Binder edits against a DUF4164 domain-containing protein

The target, a DUF4164 domain-containing protein from Erythrobacteraceae (possibly a single domain of it): MSAARIEQAMTRLNAAMERIDAARAEIEQRGGDSADERANDAGGSQRVMALVNAHEKLREEVADTIGQIDSLIEELEA

The starting design, a 73-residue minibinder: SDKEAVKRLLKAAKKLIKARKEQYDQWEELVEEAEDADDPDDELIEALREIMDDIEDEIEVLESTAERLEELA

This is the structural model for those sequences.
Amino acid sequence: MSAARIEQAMTRLNAAMERIDAARAEIEQRGGDSADERANDAGGSQRVMALVNAHEKLREEVADTIGQIDSLIEELEA
Amino acid sequence: SDKEAVKRLLKAAKKLIKARKEQYDQWEELVEEAEDADDPDDELIEALREIMDDIEDEIEVLESTAERLEELA
Repeated sequence: MSAARIEQAMTRLNAAMERIDAARAEIEQRGGDSADERANDAGGSQRVMALVNAHEKLREEVADTIGQIDSLIEELEA
Repeated sequence: SDKEAVKRLLKAAKKLIKARKEQYDQWEELVEEAEDADDPDDELIEALREIMDDIEDEIEVLESTAERLEELA
């Protein structure tokens, strides 16, 4: 699938994860704390970004490895 | 040598299969959180599930390709 589809998904993921982070912060504010995102460690958006980055890296490594295996199979069958 | 190349590529494939399966589980957990939100974003959930489908397809190709290489070795 093209990079354009992944980029679109990343944009939607970032926007939605900000909404999830905001909802988590509201729940913790109900505990009467003045706090903010530092205490929460900002989990949702950073977790999504890490998953997207790791997904893109591993997709490239998988494609490269499959290509190398296919090439070796052709040599072995020749 | 061909034996060394087969060994390295099979080891790499197994490592990638394991890593992609772990990613699939992490994505599935994220999808569950998105579905449980007060106002679920259906477009986000669809995009996340498309990523999971791609990961699953990659695992199937890696497994079948590695099995074929192992049979020839």

The site lay mainly along a target helix, where a hydrophobic stripe from Val48 to Leu76 ran among polar residues such as Arg47, His55, Arg59, Asp70 and Glu77. The binder laid its two helices along this stripe and also reached the target's N-terminal region around Leu13. Every structure and outcome described here was computed, and none was measured. Each variant was made by editing the template, the best binder up to that point.

The first variant carried T65R, in the binder's second helix, where Thr65 had rested against target Ile69. The edit was predicted to boost binding, and the variant became the template. Arg65 kept the contact with target Ile69 and added a salt bridge to target Asp70. Arginine probably suited this spot because its long stem could cover the edge of the stripe while its charged tip reached the acid.

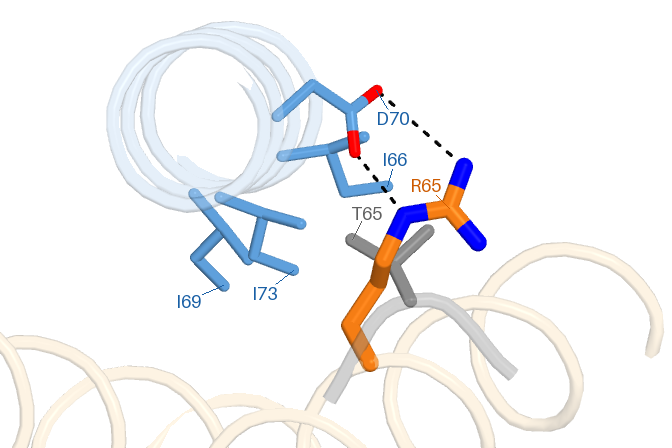
T65R is shown with the old side chain in gray, the new one in orange, and target Ile66, Ile69, Asp70 and Ile73 in blue. These views use one predicted model apiece and draw its polar contacts as dashes; the text follows the consensus of the predictions, so the two can differ.

E33R/I55V/E58A changed both helices. Binder Glu33 had formed salt bridges with target Arg24 and Arg47, while binder Ile55 and Glu58 had touched target His55 and Val62, respectively. This variant was predicted to bind more weakly and was dropped. Arg33 lost both bridges and put a positive charge near target Arg24, and the two smaller side chains only grazed their old partners. Either repulsion or looser packing could have been responsible.

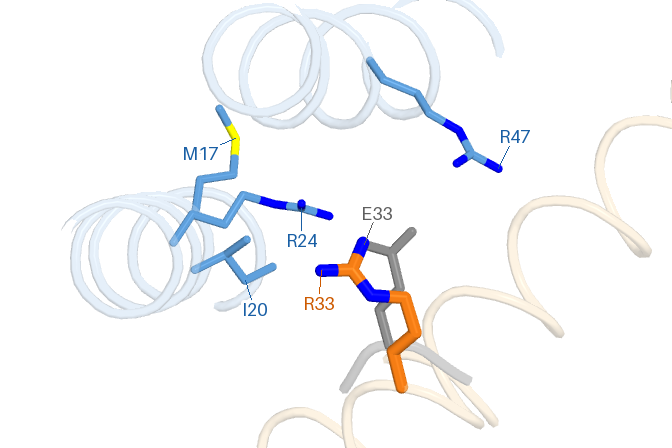
E33R is shown with target Met17, Ile20, Arg24 and Arg47.

E33T/E43N/L69A replaced the same bridging glutamate, along with Glu43, which had brushed target Arg12, and Leu69, which had sat against target Ile69 and Ile73. The set was predicted to be harmful. Thr33 made no salt bridge and Ala69 scarcely reached the isoleucines. Closer contacts from binder Asn43 and Leu72 apparently did not make up for the lost charge and hydrophobic bulk.

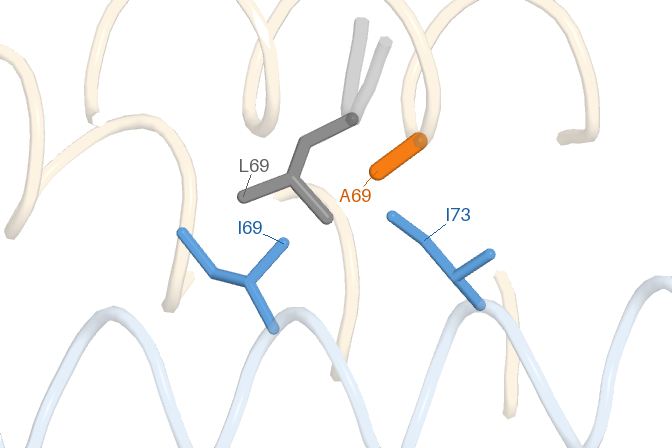
L69A is shown with target Ile69 and Ile73.

In A19S/L44Y/L48E, the old Ala19 had lightly touched target Leu58, and both leucines, early in the second helix, had leaned on target Leu13. These edits were predicted to diminish binding greatly. The binder shifted, with Tyr44 against target Val48 and Glu48 just grazing it, and binder Glu29 lost a salt bridge to target Arg47. A charge facing hydrophobic surface was a plausible cause, though the other edits may have contributed.

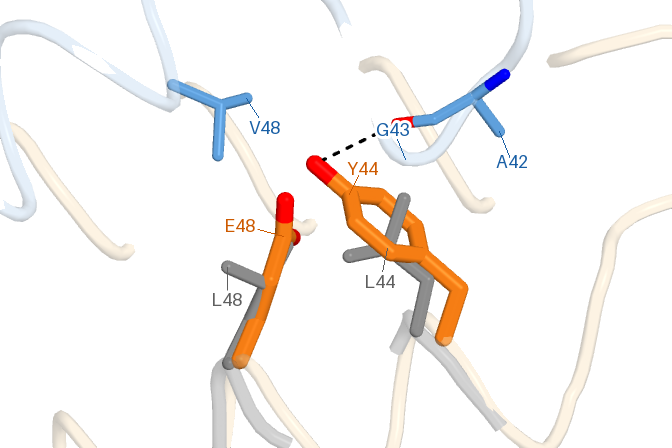
L44Y and L48E are shown with target Ala42, Gly43 and Val48, the old binder overlaid on the new pose.

D39E/L48D/I51N altered the binder's loop and second helix. Asp39 had made a backbone hydrogen bond to target Arg19, Leu48 had met target Leu13, and Ile51 had met target His55. Weaker binding was predicted. The pose moved, Glu39 had no lasting partner, and Asp48 only skimmed target Val48. Asn51 still touched the histidine, but binder Gln23 lost its hold on target Ala54 and Leu58. An acid at position 48 had again accompanied a displaced binder, suggesting that this region preferred nonpolar side chains.

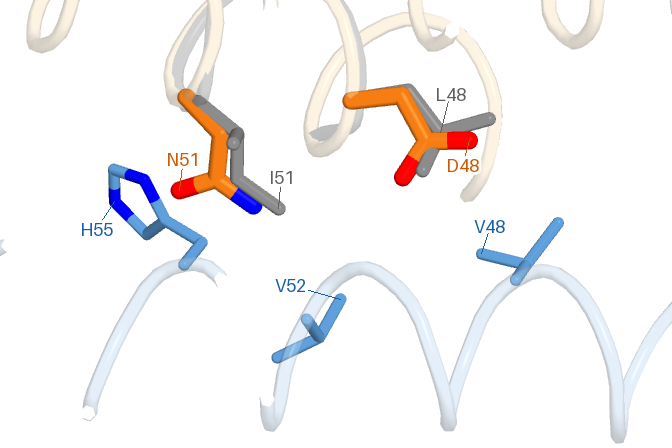
I51N and L48D are shown with target Val48, Val52 and His55, the old binder overlaid on the new pose.

A5R/L9K/E56A came next. Near the binder's N-terminus, Ala5 had touched target Leu72, and Leu9 had touched target Gln68, Ile69 and Leu72; binder Glu56 had no regular partner. The edits were predicted to be harmless but no real help, so the template stayed. Arg5 paired with target Glu75 and Lys9 hydrogen-bonded to target Gln68, both keeping the hydrophobic contacts. The new polar bonds may have just offset the cost of bringing charges onto the stripe.

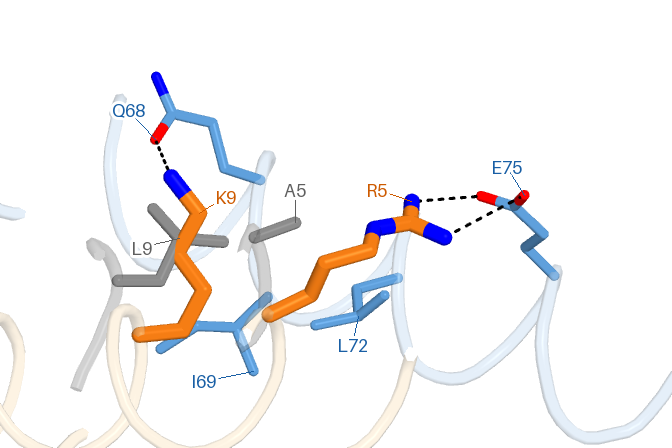
L9K and A5R are shown with target Gln68, Ile69, Leu72 and Glu75.

L16V/R65Q/L69Y replaced Leu16, which had nestled among target Glu61, Val62 and Thr65, the arginine bridging to target Asp70, and the leucine on target Ile69 and Ile73. The combination was predicted to be very harmful. The binder could not be placed reliably, so no new contacts were available to explain the result.

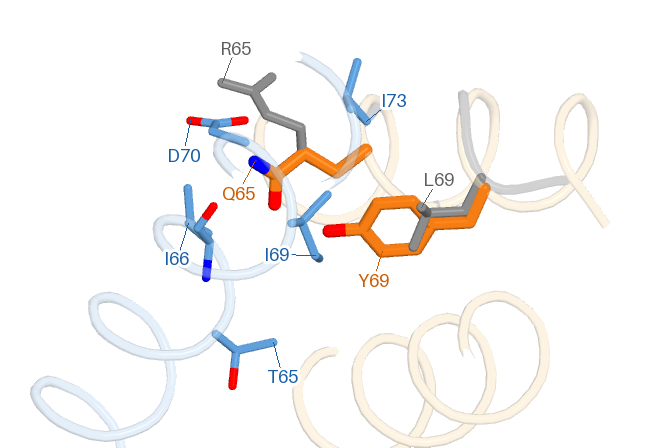
R65Q and L69Y are shown with target Thr65, Ile66, Ile69, Asp70 and Ile73, the variant overlaid on the template's pose.

K14E/E58Q/R65V involved Lys14, which had no stable contact, Glu58, which had touched target Val62, and Arg65, the partner of target Ile69 and Asp70. The variant was predicted to bind more weakly. Gln58 gained a hydrogen bond to the backbone of target Arg59, while Val65 kept only the contact with target Ile69. The missing salt bridge was the likeliest cost.

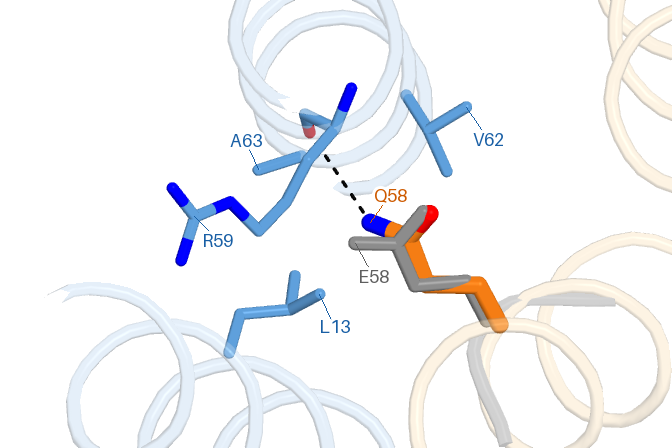
E58Q is shown with target Leu13, Arg59, Val62 and Ala63, the old binder overlaid on the new pose.

E33F/I55H/L72A exchanged the glutamate paired with target Arg24 and Arg47, the isoleucine on target His55, and a leucine lightly touching target Ile73 and Leu76. Much weaker binding was predicted. Phe33 found no steady partner, the new histidine hardly met the target's, and Ala72 lay on target Leu76. The binder moved, its first helix picking up target Ile6 and Ala9. Losing the salt bridges may have helped unseat it.

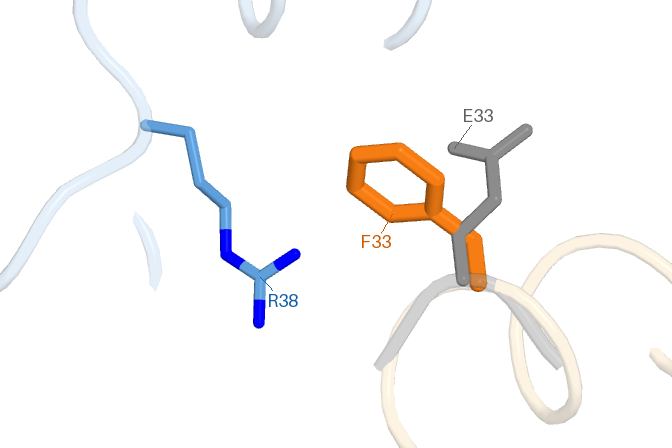
E33F is shown with target Arg38, the old binder overlaid on the new pose.

Q23L was a single edit in the first helix, where Gln23 had hydrogen-bonded to the backbone of target Ala54 and lain against that residue and target Leu58. It was predicted to diminish binding. Leu23 touched target Leu51 and His55 instead. A leucine side chain cannot form hydrogen bonds, so the polar link was probably worth more here than added hydrophobicity.

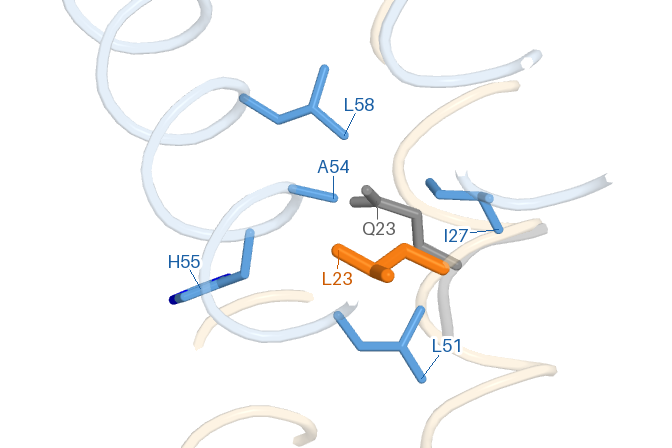
Q23L is shown with target Leu51, Ala54, His55 and Leu58, the old binder overlaid on the new pose.

In L30F/E33W/R68N, the old Leu30 had fitted among target Leu13, Met17, Val48 and Leu51. Binder Glu33 had held its two arginines, and binder Arg68 had covered target Ile73 while pairing with target Glu77. This variant was predicted to bind far more weakly. Phe30 touched only target Val48, Trp33 made no lasting contact, and Asn68 kept only target Ile73. Salt bridges had vanished at both ends of the interface, which likely compounded the reduced packing at position 30.

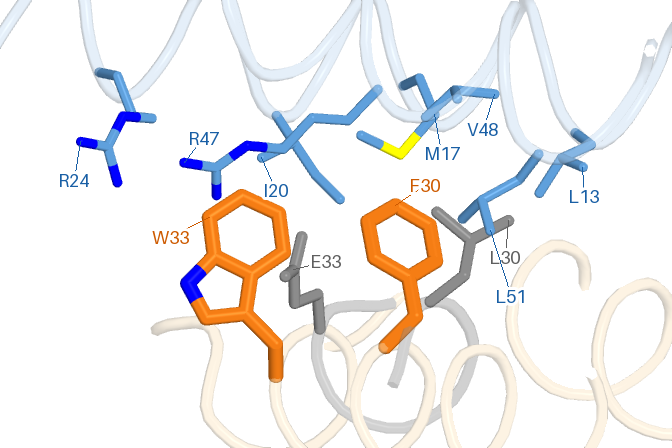
L30F and E33W are shown with target Leu13, Met17, Arg24, Arg47, Val48 and Leu51.

W27F/D36A/A73L included one interface residue, Trp27, which had contacted target Met10, Leu13, Leu51, Val52 and His55. The set was predicted to be helpful, and all three edits entered the template. Phe27 retained target Leu51, Val52 and His55, while binder Arg20 gained target Val62 and binder Leu30 gained target Arg47. The smaller ring may have let the first helix settle more closely. Ala36 and Leu73 stayed clear of the target but could have acted through the binder's own fold.

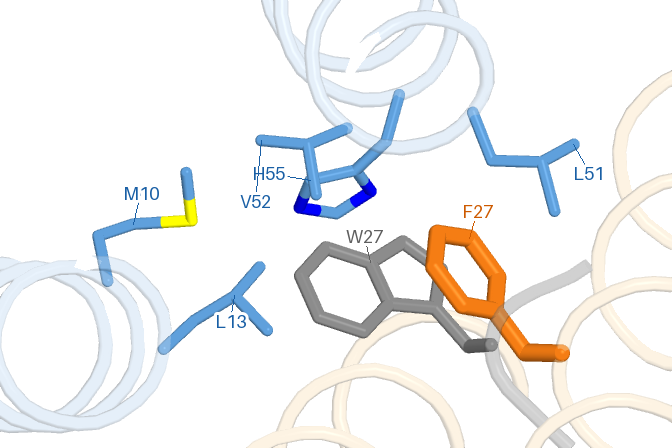
W27F is shown with target Met10, Leu13, Leu51, Val52 and His55.

Q26N/E46Q/E58L changed Gln26, which had lain on target Leu51, Glu46, which had paired with target Arg12, and Glu58, beside target Val62. The edits were predicted to diminish binding sharply. Asn26 kept its partner and Leu58 touched target Arg59 and Val62, but Gln46 lost the salt bridge. That loss may have mattered, although the contacts did not readily explain so large a drop.

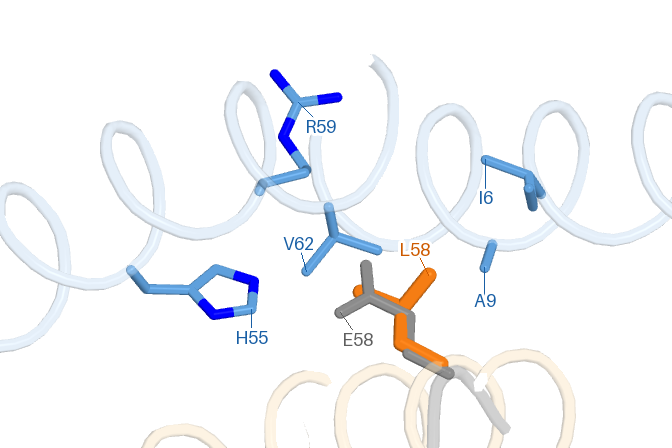
E58L is shown with target Ile6, Ala9, His55, Arg59 and Val62, the old binder overlaid on the new pose.

K7E/L48F/E58Q replaced Lys7 and Leu48, neither in steady contact in this template, and the glutamate on target Val62. The variant was predicted to bind more tightly and became the template. Phe48 reached target Val48, Gln58 again hydrogen-bonded to the backbone of target Arg59, and binder Arg20 gained a bond to the backbone of target His55. Glu7 stayed off the interface. Both the larger hydrophobe and the amide were plausible contributors. E58Q had earlier appeared in a losing variant, where R65V may have masked any benefit.

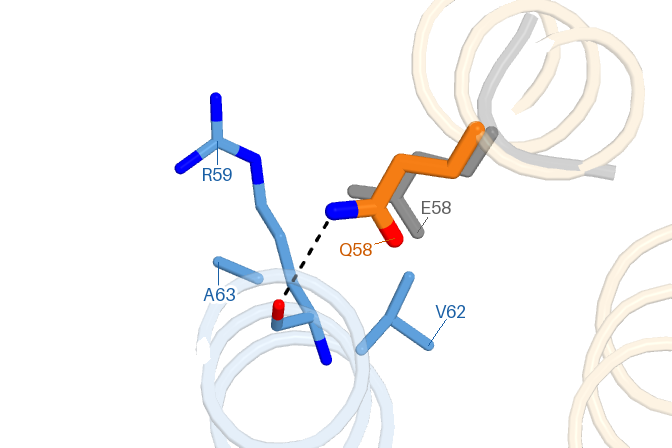
E58Q is shown with target Arg59, Val62 and Ala63.

K3R/K14L/E67K altered three binder residues with no persistent target contact. Predicted binding was essentially unchanged, and the template was retained. The new side chains did not engage the target either, which probably explained the lack of effect.

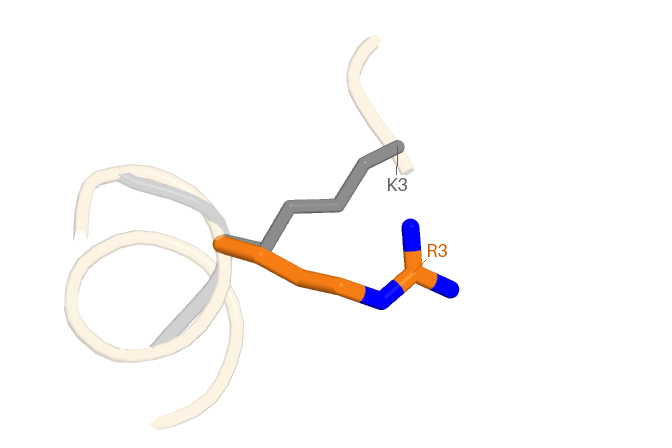
K3R is shown with no target residue close enough to draw, the old binder overlaid on the new pose.

R65V, on its own, replaced the arginine that had touched target Ile69 and bridged to target Asp70. It was predicted to be strongly harmful and was not kept. Val65 still met target Ile69, but the bridge was gone and the binder shifted, its first helix picking up target Met10 and Met17 while losing contacts along the stripe. Together with T65R, this suggested that the charge pair helped hold the binder in register.

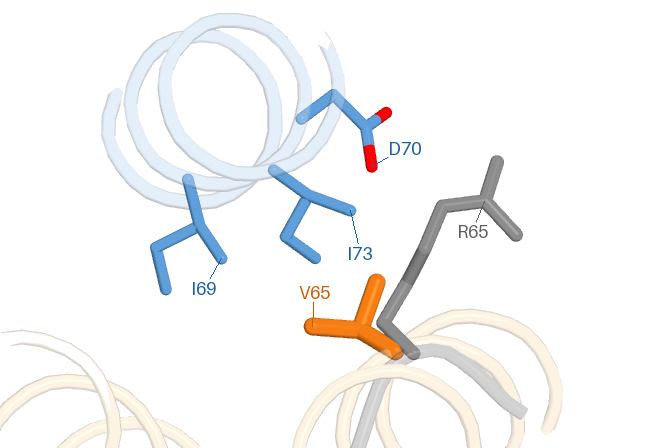
R65V is shown with target Ile69, Asp70 and Ile73, the old binder overlaid on the new pose.

The best design overall carried K7E/W27F/D36A/L48F/E58Q/T65R/A73L. It had a confidently modelled interface and was predicted to bind far more tightly than the starting design.

Its sequence: SDKEAVERLLKAAKKLIKARKEQYDQFEELVEEAEAADDPDDELIEAFREIMDDIEDQIEVLESRAERLEELL

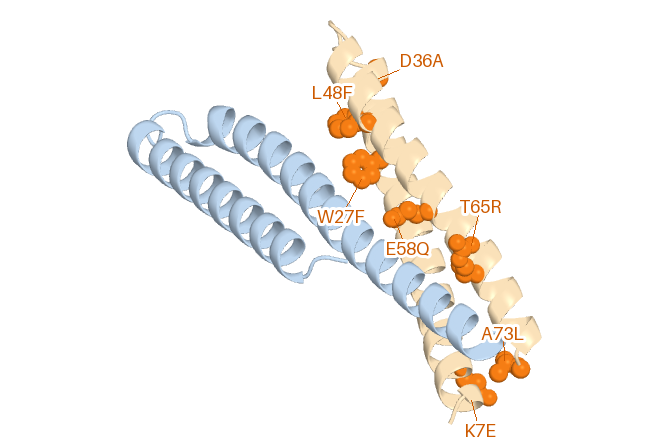
The whole final complex is shown with the target in pale blue, the binder in pale orange, and side chains that differ from the start as orange spheres.

The predictions favored a binder that covered the target's stripe with hydrophobic side chains: Leu9, Leu16, Phe27 and Leu30 on the first helix, and Phe48, Ile51, Val61, Leu62 and Leu69 on the second. In the middle, they favored side chains able to hydrogen-bond to the target's backbone, namely binder Arg20, Gln23 and Gln58. Along the edges, they favored complementary charges, with binder Glu33, Asp54, Arg65 and Arg68 facing target Arg47, Arg59, Asp70 and Glu77, respectively. Only binder Arg65 and Gln23 were supported by single edits; the rest were inferred from combined edits or modelled contacts.

The clearest changes to avoid were therefore losing the arginine at binder position 65 or the hydrogen bond at 23. Less certainly, the predictions disfavored removing the acid at 33, placing an acid at 48, and exchanging the leucines at 16, 30 or 69 for smaller or aromatic side chains. Long basic residues appeared to be tolerated at 5 and 9, as did changes away from the interface at 3, 14 and 67.